# Editing a nanobody against the Aeromicrobium major tail protein

The target is the major tail protein from Aeromicrobium, possibly a single domain of it.

Target sequence: MAIKSYIVGPGSLIFGAPGSPEEMAAQITSCTATPSADVGDPVDVLSGEQLPGERTTTWVLEGNFLQDISETGITTYTLDNDGVTVPFVFIPNDVEARSLSGNVIIAATAIGGDVKARANADFEFSCVGTPALGDVAP

Starting nanobody, numbered sequentially along the chain: EVQLVESGGGLVQPGGSLRLSCVGSGRGAILDFAGWYRQAPGQEPEFLARILYSGDTDYADSVKGRFTISRDLAKSTVYLQMDYLKPEDTAVYYCNAFYIRERSFAWGQGTQVTVSS

Computed backbone of the complex, before any changes:
């Protein structure tokens, strides 16, 4: 039995708002799209029957990046676009030629950190809708 | 550079229809996948529809059943057919497209859609 796997990187993470950093992949130290399933309360009806709760799945795009507070840096980008819905493309591995695409709500990320340490920040951007995994054109 | 140009906006009465076009041009312009967004004054941009390279489509709940995205790859063009328009559909409509060769998104300048009597 052959195990099939892939290594994250080299890849890409691109956001579609104006001013998106060209070197986002160079700043990204981790990037994961994470589903979370939730099942609502069952509904009781007058007949005495019980309808099952609705299942919903939400997605977040999360990870970590090295801070860049320059005018065009990723930290500044998250601050300038806080609350804005933008499209994204995440290519975990260039060789596989598969991409995850969707829309996220950008959230401002941490600025600063320990003295004499390289600053990084966690990010967690909620997806709007379900992202799609698909092929990209050669 | 790849460029996108929207057209087809205008003034329409409630209940009417419009068809927006988004034409891509430039070196190696192939619409790998594309989407439509809109922004009303003072509002955040809203996702409306997208079409993937495969041809699969996805729509925001607010427009499902009223808006239809389609494309013509030979013409590097994406369309948004908008039916049963309401005053709340008034906004600037933007298309975007992702281009794998460029590893980037391109956006158009926007086209105004106004729904009023």
């Amino acid at each position: 039995m052959a195990i099939k796997s892939y290594i994250v990187g080299p890849g890409s993470l691109i956001f579609g708002a104006p001013g998106s950093p060209e070197e986002m992949a160079a700043q990204i130290t981790s990037c994961t799209a994470t589903p979370s399933a939730d099942v609502g309360d069952p509904v009781d009806v007058l007949s005495g029957e019980q309808l099952p709760g609705e299942r919903t799945t939400t997605w977040v795009l999360e990870g970590n990046f090295l801070q860049d507070i320059s005018e065009t840096g990723i930290t500044t980008y998250t601050l300038d676009n806080d609350g804005v819905t933008v499209p994204f493309v995440f290519i975990p591995n260039d060789v596989e030629a598969r991409s995850l695409s969707g829309n996220v709500i950008i959230a401002a990320t941490a600025i600063g950190g320990d003295v004499k340490a390289r600053a990084n920040a966690d990010f967690e951007f909620s997806c709007v809708g379900t992202p799609a995994l698909g092929d990209v054109a050669p | 550079e790849v460029q996108l140009v929207e057209s087809g906006g205008g003034l329409v009465q409630p209940g009417g229809s419009l068809r927006l076009s988004c034409v891509g041009s430039g070196r190696g312009a192939i619409l790998d996948f594309a989407g439509w967004y809109r922004q009303a004054p003072g509002q955040e941009p809203e996702f409306l529809a997208r079409i993937l390279y495969s041809g699969d489509t996805d729509y925001a709940d607010s427009v499902k059943g009223r808006f239809t995205i389609s494309r013509d790859l030979a013409k590097s063009t994406v369309y948004l057919q908008m039916d049963y328009l309401k005053p709340e559909d008034t906004a600037v409509y933007y298309c975007n497209a992702f281009y794998i060769r460029e590893r980037s998104f391109a956006w158009g300048q926007g086209t105004q859609v106004t729904v009023s009597s």

All structures and changes in binding described here come from a model's prediction for each variant, and none has been measured.

## Step 1: D32K and F105I

With D32K in CDR1 and F105I in CDR3, the modelled interaction gets much weaker than in the starting design, our first reference. The variant has no reliable pose. In the reference, D32 only grazes target A137, whereas F105 lies against target I14, F15, G16, P87, F88 and V89. Isoleucine probably cannot cover that largely nonpolar patch as a flat ring does, though the charge reversal at 32 may contribute.

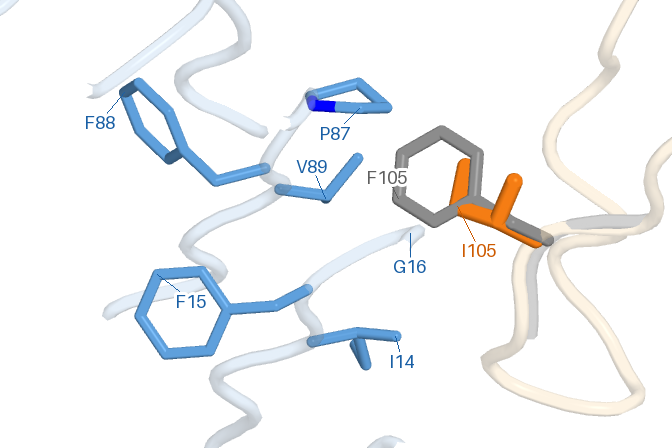
F105I overlaid on the reference pose near target I14, P87 and V89, with the old side chain gray, the new one orange and target residues blue. In every panel, a dashed line is a polar contact in that particular model; the text follows the consensus of the predictions, so the two can differ.

## Step 2: Y53D and F105A

Combining Y53D in CDR2 with F105A weakens the modelled interaction, and the binder cannot be placed with confidence. Y53 has no consistent target contact at this stage, so suspicion falls on alanine, which leaves only a methyl group where the ring was. The contacts do not explain why this pair costs less than the previous one.

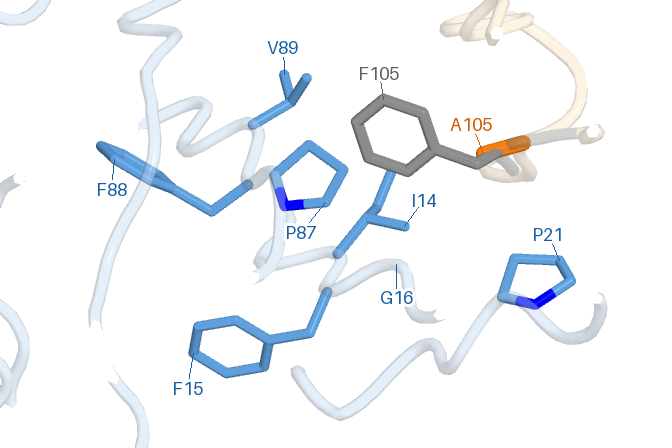
F105A beside target I14, F15, G16, P87, F88 and V89.

## Step 3: N96P and R103F

The CDR3 edits N96P and R103F leave the modelled interaction far weaker, with no dependable pose. Binder R103 hydrogen-bonds to target S12 and forms a salt bridge with target D94, and phenylalanine can do neither. N96 only brushes target P87, but proline there could distort the base of the loop. Either edit could be responsible.

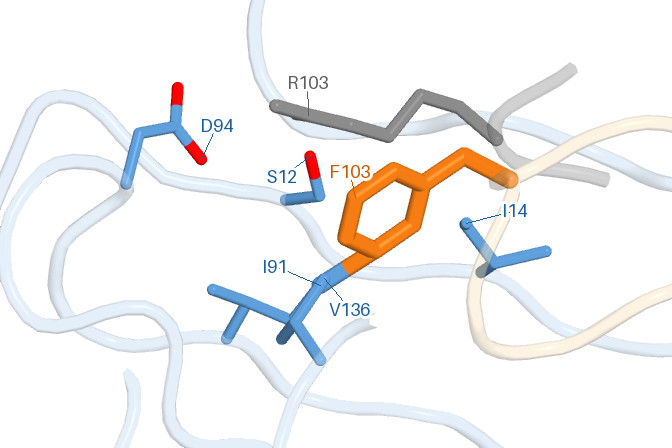
R103F near target S12, I14, I91 and D94.

## Step 4: L31F and A34M

L31F and A34M, both in CDR1, make the modelled interaction stronger, and this variant becomes the reference. Neither position touches the target consistently, before or after. The new contact is elsewhere: binder R50, already bonded to the backbone of target S101, now also hydrogen-bonds to its side chain. The larger residues may settle the binder's own packing, but that is an inference, and their contributions cannot be separated.

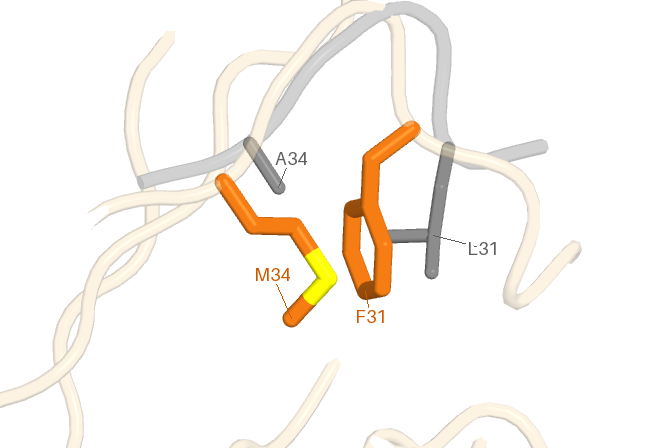
L31F and A34M, with no target residue close enough to be drawn.

## Step 5: R50T and F98M

The modelled interaction gets weaker with R50T in CDR2 and F98M in CDR3. Methionine keeps the phenylalanine's contacts with target I14 and V89, but the short threonine loses both hydrogen bonds to target S101 and only skims target N103. The framework also shifts: binder Y37, P45 and W107 lose packing, while F47 picks up target T85. Losing the arginine's reach is the likelier cause.

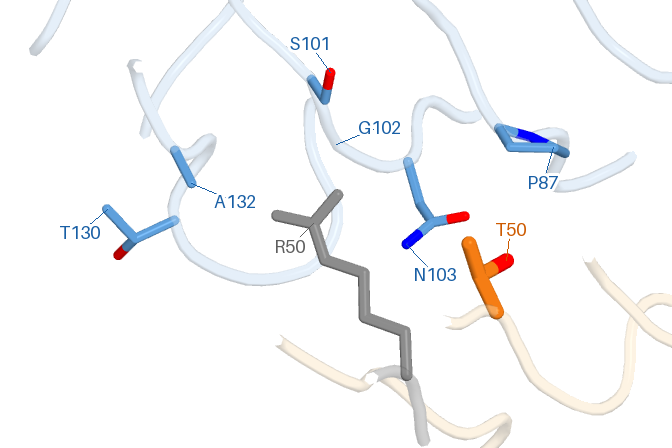
R50T near target S101, G102 and N103.

## Step 6: N96D and F98W

Pairing N96D with F98W weakens the modelled interaction sharply, and no convincing pose remains. Tryptophan may be too bulky for the place F98 occupies against target I14 and V89. Aspartate, meanwhile, brings a charge close to the nonpolar ring of target P87. Both could be unfavorable.

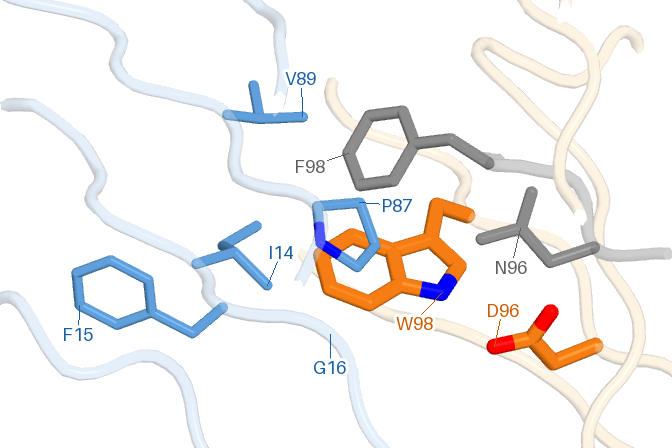
F98W and N96D near target I14, P87 and V89.

## Step 7: F33K and R103V

F33K in CDR1, together with R103V, gives a much weaker modelled interaction and an uncertain pose. F33 rests on target V89 and S101, where a charged, flexible lysine is a poor substitute for a ring. Valine cannot reproduce the arginine's bonds to target S12 and D94, and is probably too short to match its packing on target I91. Two contact points change at once, so neither takes the blame alone.

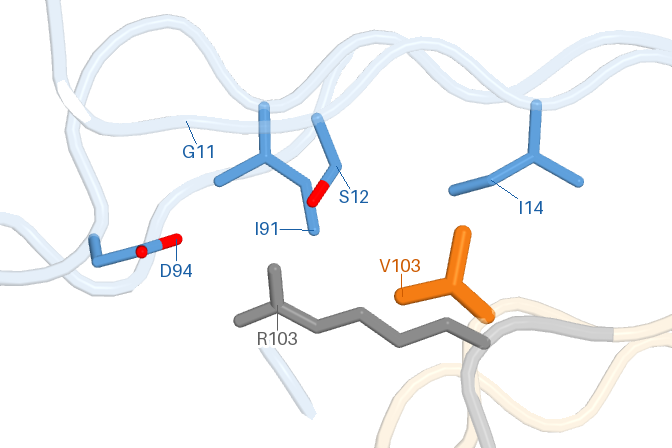
R103V overlaid on the reference pose near target S12, I91 and D94.

## Step 8: F105Q

On its own, F105Q makes the modelled interaction far weaker. The model no longer settles on a pose, and this time the loss belongs to position 105 alone. Glutamine has reasonable length, but its polar amide is presumably ill suited to the surface formed by target I14, P87 and V89.

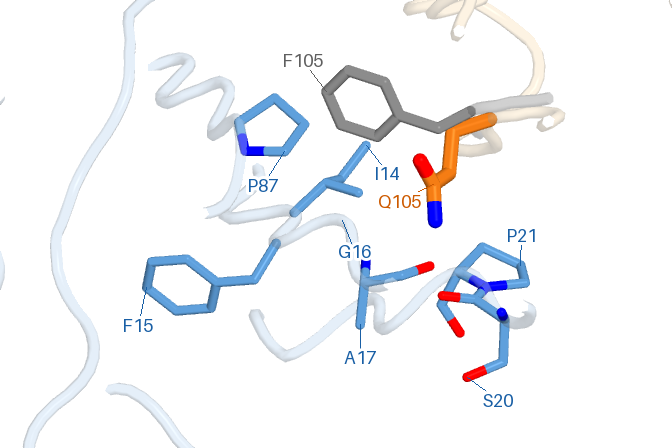
F105Q beside target I14, F15, G16 and P87.

## Step 9: D32S and R50S

With D32S and R50S, the modelled interaction weakens. Serine at 32 gives up the hydrogen bond that D32 now makes to the backbone of target A137. Serine at 50, like threonine earlier, loses the bonds to target S101 and hardly reaches target N103. Binder F33 slides from target V89 toward P87 and G102. The resemblance to step 5 suggests that R50 helps hold the binder in register.

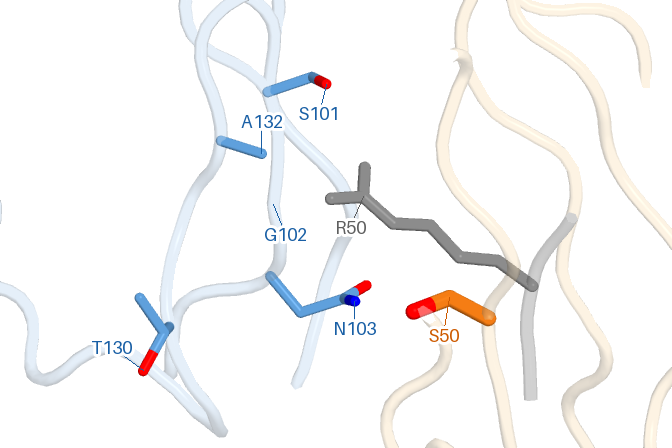
R50S near target S101, G102 and N103.

## Step 10: F98Y and R103P

A large weakening of the modelled interaction follows F98Y and R103P, and the pose becomes unreliable. Proline removes the salt bridge to target D94 and the bond to target S12 while constraining the CDR3 backbone. Tyrosine adds a hydroxyl near target I14 and V89, where it may lack a partner. Every replacement of R103 so far has fared badly, though always alongside another edit.

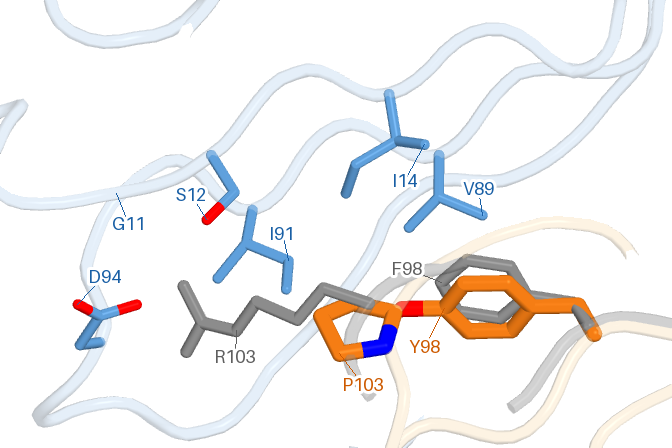
R103P and F98Y overlaid on the reference pose near target S12, I14, V89 and D94.

## Step 11: R101N

R101N in CDR3 leaves the modelled interaction essentially unchanged, and the reference keeps its arginine. Binder R101 hydrogen-bonds to the backbone of target P138, while asparagine makes no lasting contact. That bond, at the very end of the target sequence, is probably exposed and worth little.

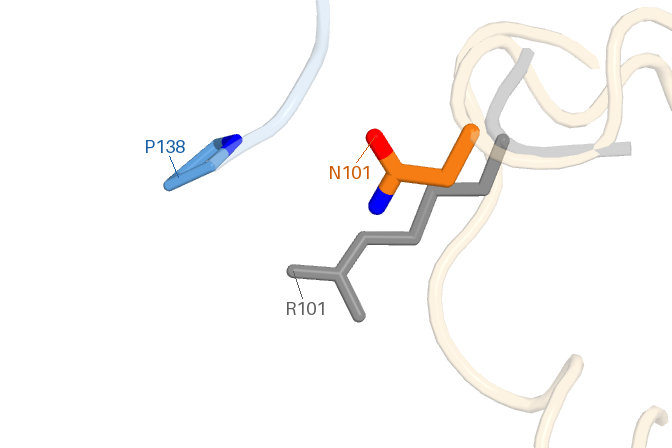
R101N near target P138.

## Step 12: F105E

The modelled interaction becomes much weaker with F105E alone. Once more there is no trustworthy pose. Burying a carboxylate against target I14, P87 and V89 would mean stripping away its water with no compensating charge, which fits the glutamine result.

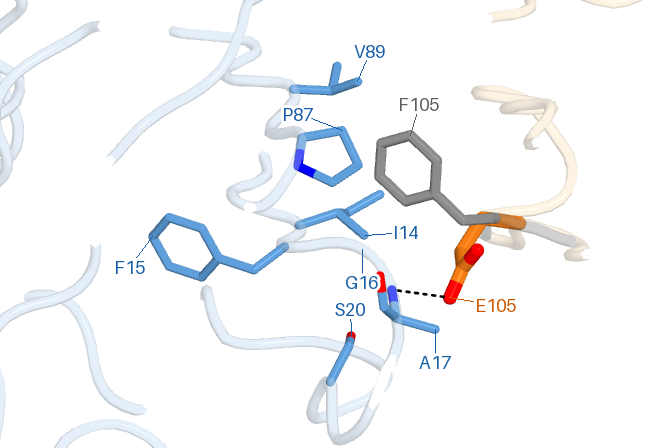
F105E beside target I14, G16, P87 and V89.

## Step 13: Y99R and I100Y

Y99R and I100Y in CDR3 strengthen the modelled interaction, and both enter the reference. Position 99 makes no steady contact as either residue. Y100 keeps the isoleucine's packing on target I91 and V136, though not on A137. A broad ring may cover those two side chains better, but the contacts alone do not explain the gain, and R99 could contribute indirectly.

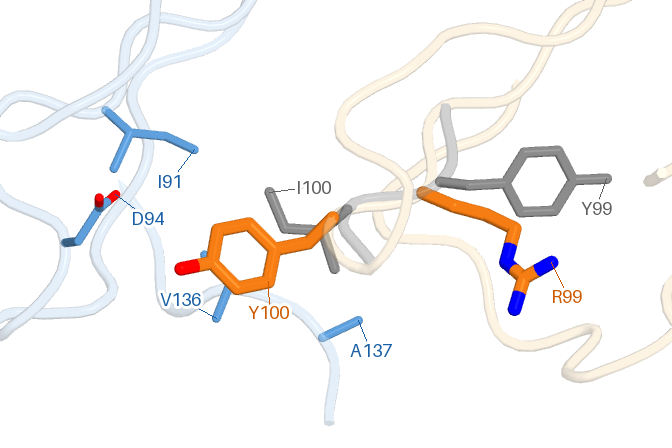
I100Y and Y99R near target I91, D94, V136 and A137.

## Step 14: F98Y and F105G

Together, F98Y and F105G weaken the modelled interaction greatly and leave the pose unresolved. Glycine removes the whole side chain from the patch around target I14 and P87, and it may loosen CDR3 too. Given the single edits at 105, that could be explanation enough, so we learn little about tyrosine at 98.

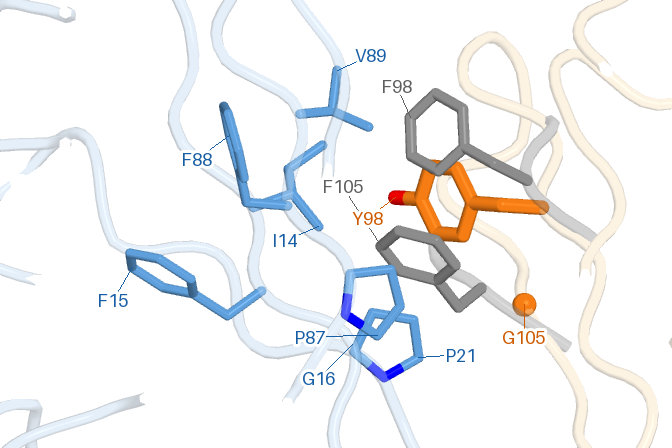
F105G and F98Y near target I14, G16, P87 and V89.

## Step 15: N96Y

With N96Y alone, the modelled interaction gets stronger, and the edit is carried forward. Where asparagine only grazed target P87, tyrosine packs against it, a common pairing of aromatic and proline rings. Binder Y37 also gains packing on target T85 and V86. The added packing apparently outweighs the loss of a hydrogen bond from binder W107 to the backbone of target G16.

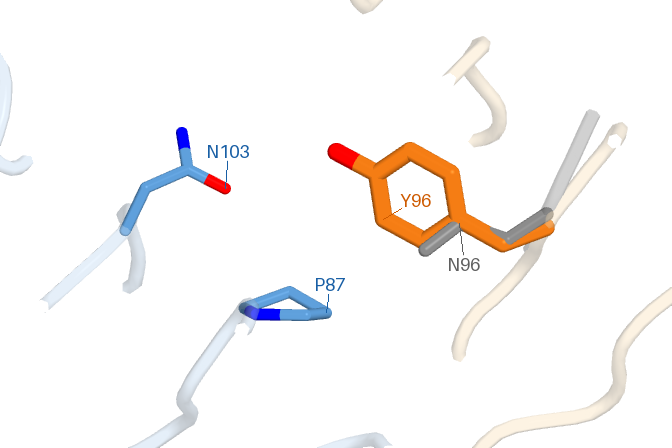
N96Y near target P87 and N103.

## Step 16: D32Y

D32Y makes the modelled interaction weaker and is not kept. Aspartate packs on target A137 and hydrogen-bonds to its backbone. Tyrosine instead bonds to the backbone and side chain of target S99 and packs on target D135 and V136. These contacts look reasonable and do not explain the loss, though the aspartate's hold on A137 may simply be worth more.

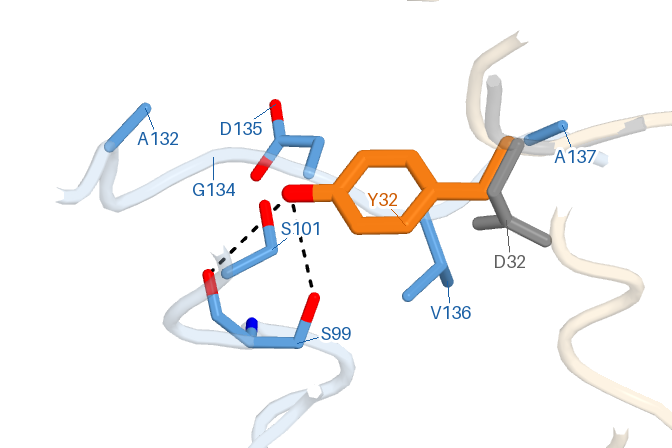
D32Y near target S99, D135, V136 and A137.

## Step 17: Y100E

The modelled interaction weakens with Y100E, so tyrosine stays. Glutamate still touches target I91 and V136, but it offers them a charged group in place of a ring, and the acidic target D94 is nearby. Binder D32 also loses its packing on target A137, while R103 gains some on target S12. Keeping the same neighbors appears insufficient when the chemistry is mismatched.

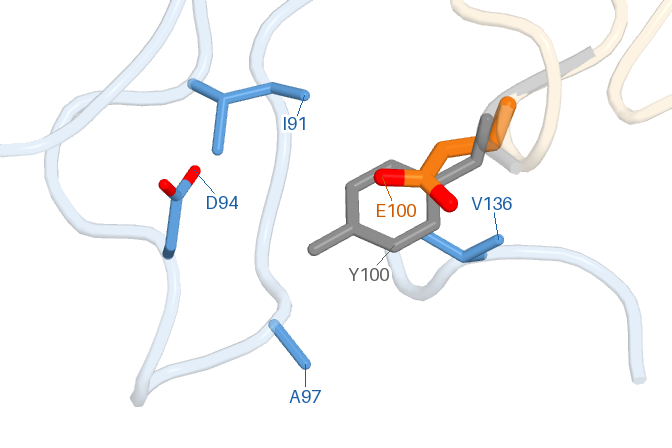
Y100E near target I91, D94 and V136.

## The final design

The best design is the reference from step 15, carrying L31F, A34M, N96Y, Y99R and I100Y. Its modelled interaction is far stronger than that of the starting nanobody, and its interface is predicted with confidence.

Final sequence: EVQLVESGGGLVQPGGSLRLSCVGSGRGAIFDFMGWYRQAPGQEPEFLARILYSGDTDYADSVKGRFTISRDLAKSTVYLQMDYLKPEDTAVYYCYAFRYRERSFAWGQGTQVTVSS

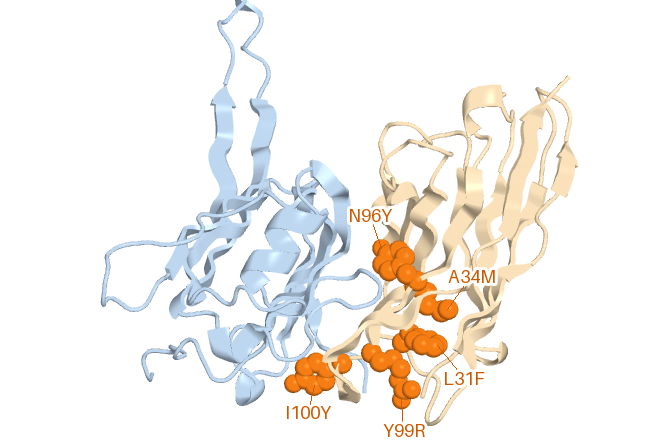
The final complex, with the target pale blue, the binder pale orange and the side chains that differ from the start as orange spheres.

## What this target wants from a binder

The predictions favor aromatic coverage of the target's strands around I14, P87 and V89. Binder F105 is central, and every variant replacing it loses a reliable pose. Around it, F33 and F98 cover target V89, Y96 packs on target P87, and framework residues Y37 and W107 extend the contact. Position 100 is best served by a hydrophobic or aromatic side chain against target I91 and V136.

Polar contacts flank this patch. The predictions favor arginine at binder 103 for target D94 and S12, and at binder 50 for target S101, although both were only changed in pairs. Aspartate is preferred at binder 32 for the backbone of target A137, while the arginine at binder 101 seems dispensable. Away from the target, the F31 and M34 pair is also favored.

The changes to avoid, on these predictions, are shrinking F105, putting polar or charged groups on the nonpolar patches, shortening the two anchoring arginines, and adding a ring at 32 merely because it makes new contacts.